Design review: a minibinder against a Coprobacillaceae receiver domain protein

An exposed, mostly nonpolar surface poses a problem of fit: a binder must cover its side chains closely without stranding the polar groups among them. The site on this target, a cyclic-phosphate processing receiver domain-containing protein from Coprobacillaceae, combined a leucine-rich helix bearing an aspartate with neighbouring strands and loops. The binder was a helical protein of 94 residues.

Target sequence: YYVCLGAAGGKEWKVNMKLFVDDVRDPVGEGFTVVRQYKQAVLLLDLLEFDFISLDYDIQDGYTGLDILKYMSDNNKYPKSQLNIHSTHSIGSVAMYKYAKEHFPHNIRITQNTIR

Starting binder: SIEEAWEELAREIMRVFNNSGDPESAAADNVVISALSRLRKLIKKYDKKKTEESKRELRRMLKKLRELLKMVFPGDRRTFRRFDRLIERMLGIL

Co-folded model of the target and the binder:
């Protein structure tokens, strides 16, 4: 990887940032930043803008993906294009979907694709 | 200057990534590089504006970068201390 420090000869780093939050599983696709804990997820949300965020329901230490969604709406930390819910937890994934539809800006696509 | 300290930090971080050779760290590398790029933009904003708001924003982001580097380099105290000295230098200039 390269850091562009000026106009001359350096590679400009522009990366479509994808975040995958899951306490156990890894994403199927490439280019994901994977975090396992609530604290790590909110740290990255504070520091970076992600194009795509995919959330599980069950997170470590008593946190859930719903807690992450609440953090996102409370702090205006949204993905640029899409939020995916990849959890198969029936009650949790429904609660997350409803919360995101109600609280997120309407230009953000919300999906429930369990393959991530 | 703050920009000079940023450039030293970026070079030191890239040196560590290049010596690592661990392909599974590619996602962590991208996160750190992206945070550095965003930090550089905040430094330029502060240099232009010089407001207390831009100063607080930059200070907050430097502290979060410290936390990110702890997360990416757990248990490597020597490497982290080199990064932290440069972060403290930037905080001290503010």
């Amino acid at each position: 990887y390269y850091v562009c420090l000026g106009a001359a000869g350096g590679k400009e780093w522009k990366v479509n940032m994808k975040l995958f939050v899951d306490d156990v599983r890894d994403p199927v696709g490439e280019g994901f930043t994977v975090v396992r804990q609530y604290k790590q997820a909110v740290l990255l949300l504070d520091l970076l803008e992600f194009d795509f965020i995919s959330l599980d329901y069950d997170i470590q230490d008593g946190y859930t993906g719903l807690d992450i969604l609440k953090y996102m709406s409370d702090n205006n930390k949204y993905p640029k294009s899409q939020l995916n819910i990849h959890s198969t937890h029936s009650i949790g994934s429904v609660a997350m979907y409803k919360y995101a539809k109600e609280h997120f800006p309407h230009n953000i696509r919300i999906t429930q694709n369990t393959i991530r | 200057s703050i920009e000079e300290a940023w450039e030293e930090l970026a070079r030191e971080i890239m040196r560590v990534f290049n010596n690592s050779g661990d392909p599974e760290s590619a996602a962590a590398d991208n996160v750190v590089i992206s945070a550095l790029s965003r930090l550089r933009k905040l430094i330029k904003k502060y240099d232009k504006k010089k407001t207390e708001e831009s100063k607080r924003e930059l200070r907050r982001m430097l502290k979060k970068l410290r936390e990110l580097l702890k997360m990416v380099f757990p248990g490597d105290r020597r490497t982290f201390r080199r990064f932290d000295r440069l972060i403290e230098r930037m905080l001290g200039i503010l």

All structures and outcomes here were computed, with no assay behind any of them. Each round made its swaps on the best design so far and was judged against it.

Round 1. A35F and L36Y placed aromatic rings on binder helix 2, where A35 had grazed target L48 and L36 had grazed target W13. The predicted interface was plausibly less stable, and the pair was dropped. The complex could not be modelled with confidence. The rings may have lacked room, but neither was tested alone.

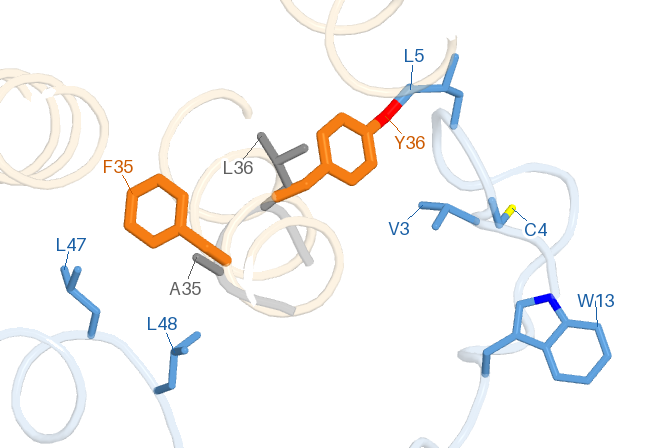
A35F and L36Y near target W13, L47 and L48, with old side chains in gray, new ones in orange and target residues in blue. Throughout, dashed lines are the polar contacts of just the one model drawn; the text counts only contacts that most of the models share.

Round 2. M14V shortened a helix 1 residue that had rested on target Y1 and V3, while K64R replaced a helix 3 lysine that lay against target L43, D46 and L47 and formed a salt bridge with D46. The pair was expected to leave affinity intact and was not kept. V14 only brushed target Y2 and L5, and binder M61 picked up target D46. R64 retained the lysine's contacts, as suits another long, positive side chain.

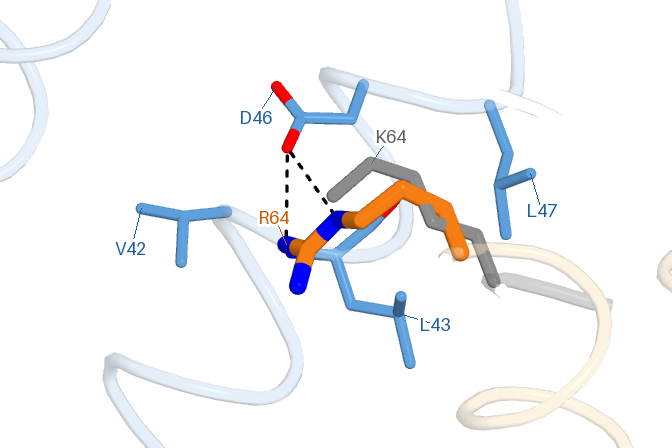
K64R beside target L43, D46 and L47.

Round 3. R40V replaced a helix 2 arginine that hydrogen-bonded to the backbone of target L5, and L68F enlarged a helix 3 leucine resting on target L47. The variant was expected to fall short of the best design so far in binding, and was set aside. With no reliable pose, the cause stayed open, although a rigid ring may fit poorly where leucine meets leucine.

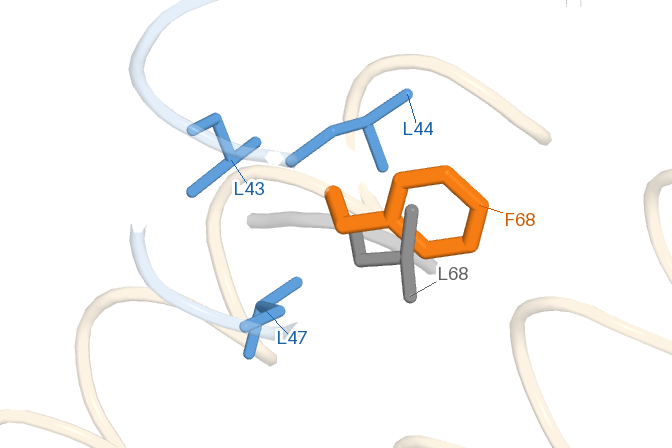
L68F near target L43, L44 and L47.

Round 4. N30W replaced a helix 2 asparagine that had only skimmed target M17. In the model, the binder appeared no better or worse at binding, so N30 stayed. W30 lay against target W13 and V15, while binder I33 gained target L5 and binder M71 gained target L44. The added contacts did not explain the unchanged result.

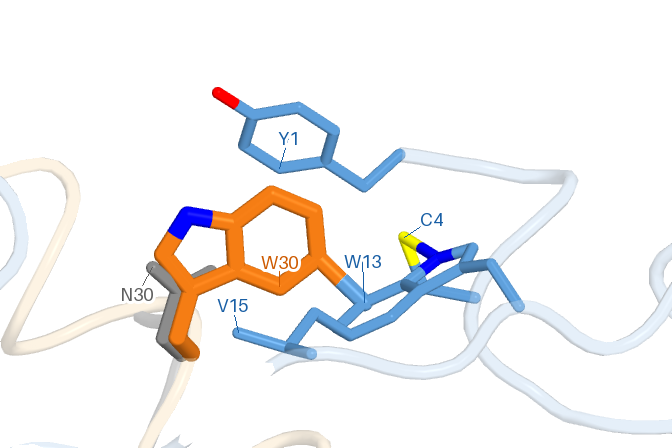
N30W with target W13 and V15.

Round 5. A26M lengthened a helix 2 residue in glancing contact with target Y1. The modelled interface was plausibly as stable as before, and the swap was not adopted. M26 found no lasting partner, suggesting that this position lay at the fringe of the site.

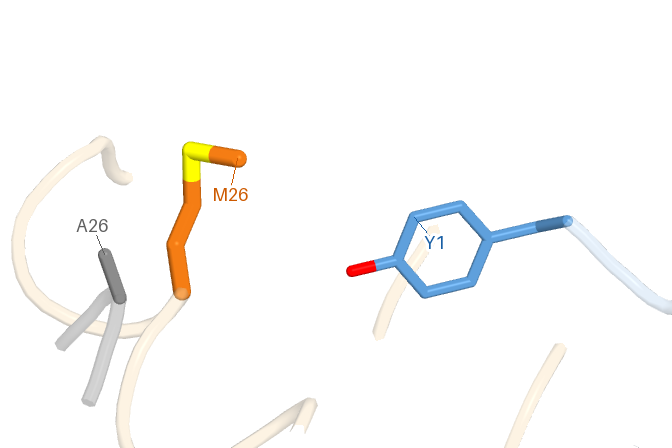
A26M near target Y1.

Round 6. S37M replaced a helix 2 serine that sat against target W13. It was expected to leave affinity about the same and was not carried forward. M37 kept that contact and reached target G9, but covering more of this loop region apparently added little.

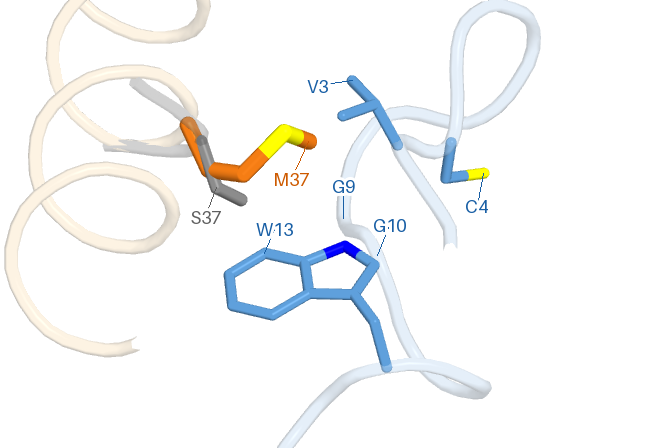
S37M with target G9 and W13.

Round 7. R40Y exchanged the helix 2 arginine that bonded to the backbone of target L5. The variant was expected to equal the best design so far in binding, and R40 stayed. Y40 made no consistent contact, and binder D29 lost target Y1. The hydrogen bond therefore seemed dispensable, which cast some suspicion on L68F in round 3, though valine at 40 could have had its own cost.

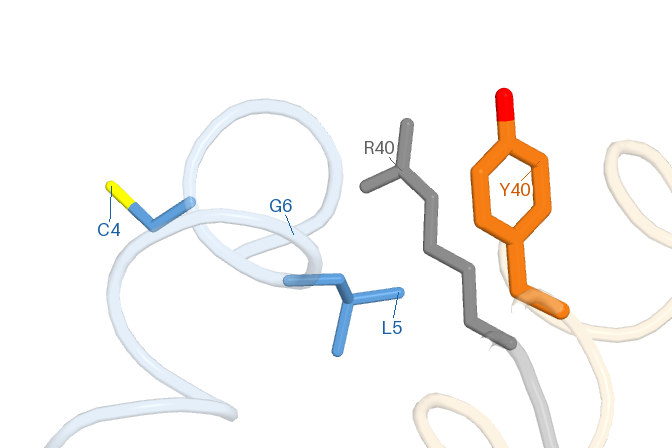
R40Y near target C4, L5 and G6.

Round 8. A27R and S37K added positive charges to helix 2, where A27 had brushed target F32 and T33, and S37 had met target W13. Predicted binding appeared no better or worse, and neither swap was kept. The placement of the binder was uncertain, so the tie said little about either charge.

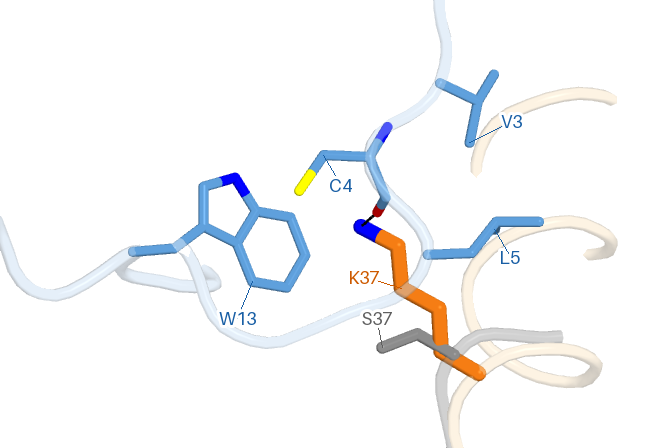
S37K near target V3, L5 and W13.

Round 9. M71Y replaced a helix 3 methionine lying against target Q40. The predicted interface was plausibly less stable, so M71 stayed. No dependable pose emerged, but this lone swap suggested that a flexible chain fitted beside the target helix better than a stiff ring.

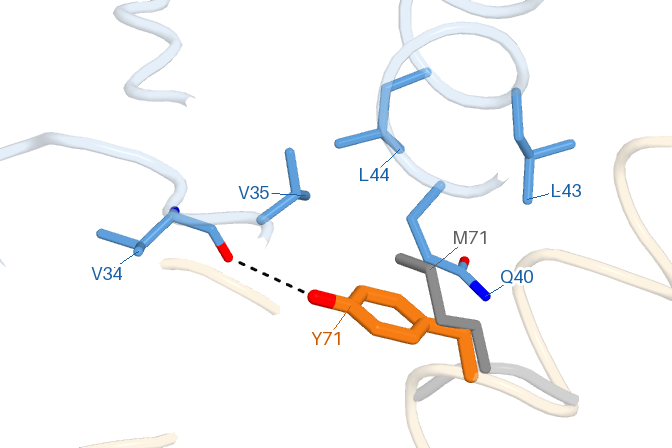
M71Y near target V35, Q40 and L44.

Round 10. I33M changed a helix 2 residue touching target V3 and W13, and K64W replaced the lysine that spanned target L43, D46 and L47. The pair was expected to lower affinity and was discarded. The model gave no trustworthy arrangement. Tryptophan cannot form the salt bridge that lysine and arginine both made, which was a likely cost, but I33M may also have contributed.

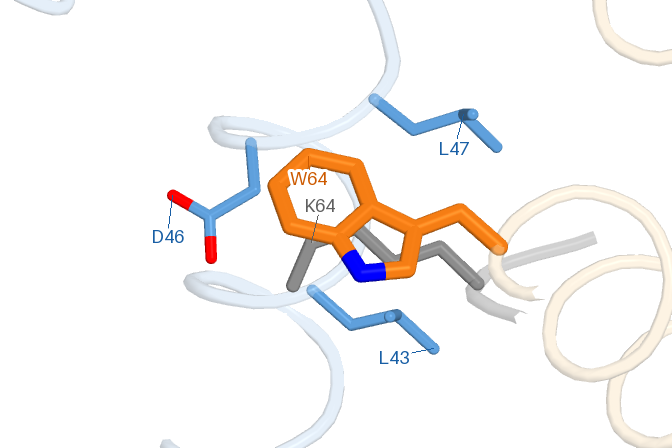
K64W beside target L43, D46 and L47.

Round 11. V31I enlarged a helix 2 residue touching target T33 and L48, and M61W enlarged a helix 3 residue touching target L47. The variant was expected to surpass the best design so far in binding, and both swaps were carried forward. I31 lay on target L48 and W61 on target L47. Binder M71 gained target L44, and binder R38 no longer sat near the like charge of target K77. Fuller cover of the leucines and less repulsion could both have helped, and neither swap could be credited alone.

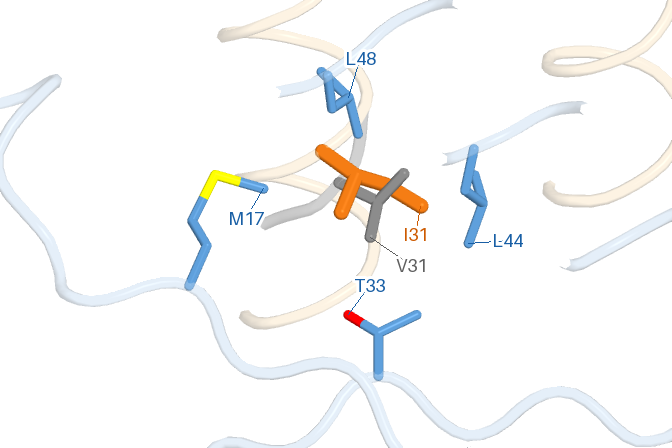
V31I among target M17, T33, L44 and L48.

Round 12. A28Y replaced a helix 2 alanine that had no regular contact with the target. In the model, the binder appeared far better at binding, and Y28 was kept. It lay against target T33 and hydrogen-bonded to the backbone of target V34, although binder R38 stopped packing against target L47. Tyrosine probably suited this strand because its ring could cover a side chain while its hydroxyl reached the backbone.

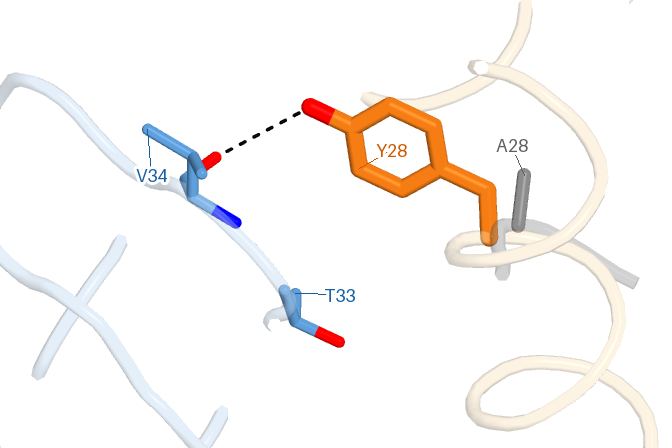
A28Y with target T33 and V34.

Round 13. M14V was tried alone, with M14 on helix 1 now resting on target Y1 and L5. The predicted interface was plausibly more stable, and the swap was retained. V14 met target V3, while binder N18 settled against target Y2 and V3 and hydrogen-bonded to the V3 backbone. The shorter side chain may have let the target's N-terminal segment approach. Since round 2 had shown no gain, the benefit seemed to depend on the accompanying residues.

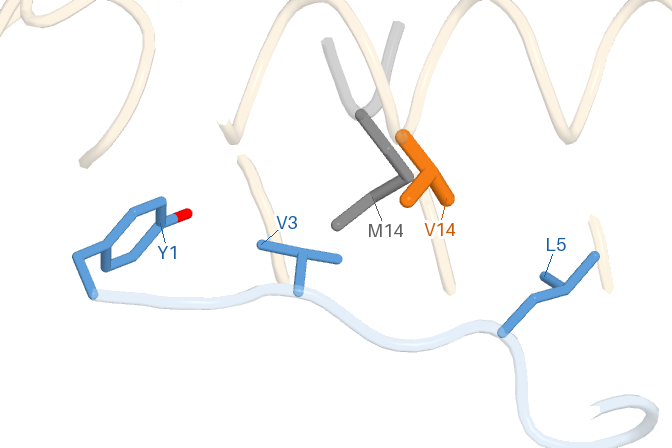
M14V with target Y1, V3 and L5.

Round 14. N18I replaced the helix 1 asparagine that touched target Y2 and V3 and bonded to the latter's backbone, while I31M changed the helix 2 residue on target T33 and L48. The pair was expected to lower affinity sharply and was dropped. No pose was convincing. Isoleucine lacks the amide for that bond, and methionine lacks isoleucine's compact branching, so either swap could have been responsible.

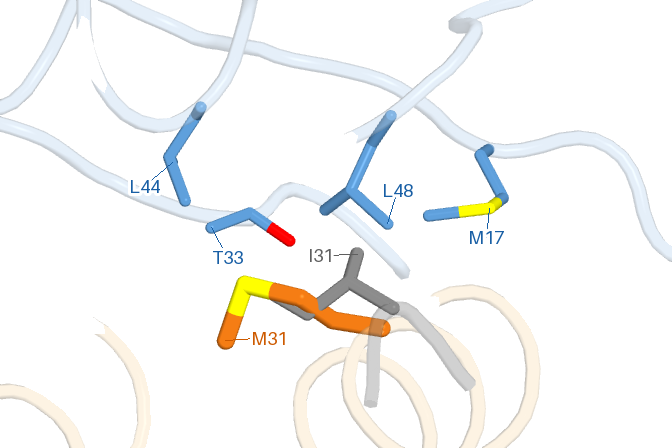
I31M near target T33, L44 and L48.

Round 15. E67Q removed a charge from a helix 3 residue lying on target L43, and L68V shortened its neighbour on target L47. The variant was expected to fall far short of the best design so far in binding, and was not kept. The binder could not be placed reliably. Together with round 3, this hinted that leucine had the size and shape that position 68 needed, though both tests included another swap.

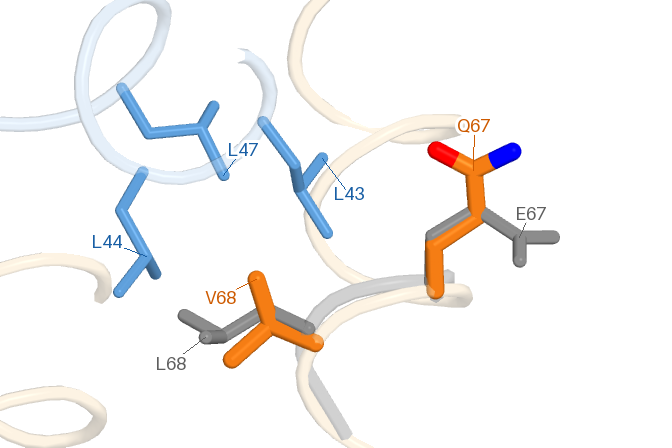
E67Q and L68V near target L43, L44 and L47.

Round 16. V14F enlarged the helix 1 residue touching target V3, and I31V trimmed the helix 2 residue touching target T33 and L48. In the model, the binder appeared far worse at binding, and both swaps were dropped. V31 kept the same partners, but F14 had no stable contact and binder N18 lost its hold on target Y2 and V3. This pointed to bulk at 14 as the likelier problem, without clearing I31V.

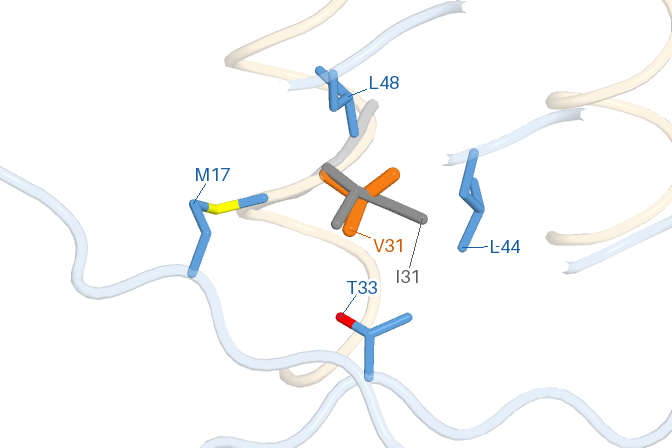
I31V with target T33 and L48.

Round 17. S34V and L42V both changed helix 2, where S34 had grazed target M17 and L48 and L42 had no persistent target contact. The predicted interface was plausibly more stable, and both were kept. V34 packed against target M17 and L48, a natural nonpolar match, while V42 stayed clear of the target. The pose also shifted: binder I33 gained target L5, V14 left target V3, and N18 lost target Y2 and its backbone hydrogen bond. S34V offered the more direct explanation, but L42V may have influenced the shift.

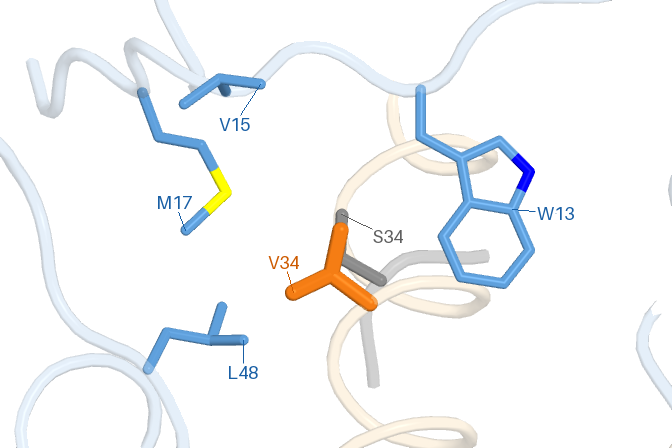
S34V with target M17 and L48.

The round 17 design was the best overall, carrying M14V, A28Y, V31I, S34V, L42V and M61W. It was predicted to bind far better than the starting design, with a confidently modelled interface.

Final binder: SIEEAWEELAREIVRVFNNSGDPESAAYDNIVIVALSRLRKVIKKYDKKKTEESKRELRRWLKKLRELLKMVFPGDRRTFRRFDRLIERMLGIL

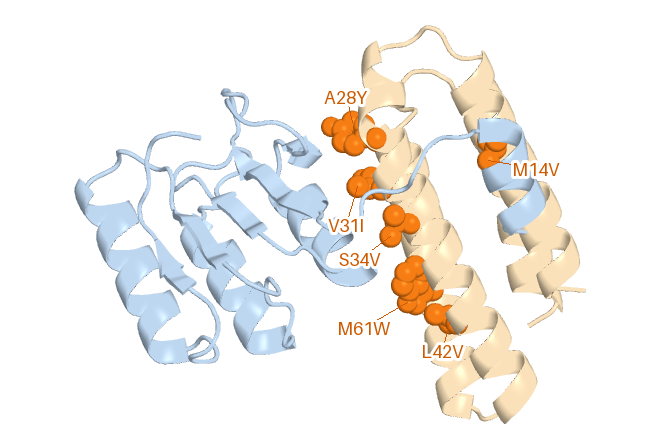
The final complex, with the target in pale blue, the binder in pale orange and side chains that differ from the start as orange spheres.

The predictions favored a binder that covered the target's leucine patch and anchored on the adjacent strand. The clearest single gain was tyrosine at binder position 28, against target T33 and the backbone of target V34. On helix 2, branched nonpolar residues suited the site: I31 on target T33, L44 and L48, V34 on target M17 and L48, and I33 on target L5 and W13. Binder R38 added a hydrogen bond to the backbone of target L47. On helix 3, W61 and L68 covered target L47, E67 lay on target L43, and flexible M71 met target V35 and Q40, while a long positive side chain at 64 paired with target D46. On helix 1, W6 met target Y1, and a small valine at 14 met target L5.

The predictions argued against tyrosine at 71. Less firmly, because the swaps came in pairs, they disfavored rings at 14, 35, 36 and 64, resizing L68, and the combination of N18I with I31M. Larger side chains at 26, 30 and 37 brought no predicted gain, even where they touched more of the target.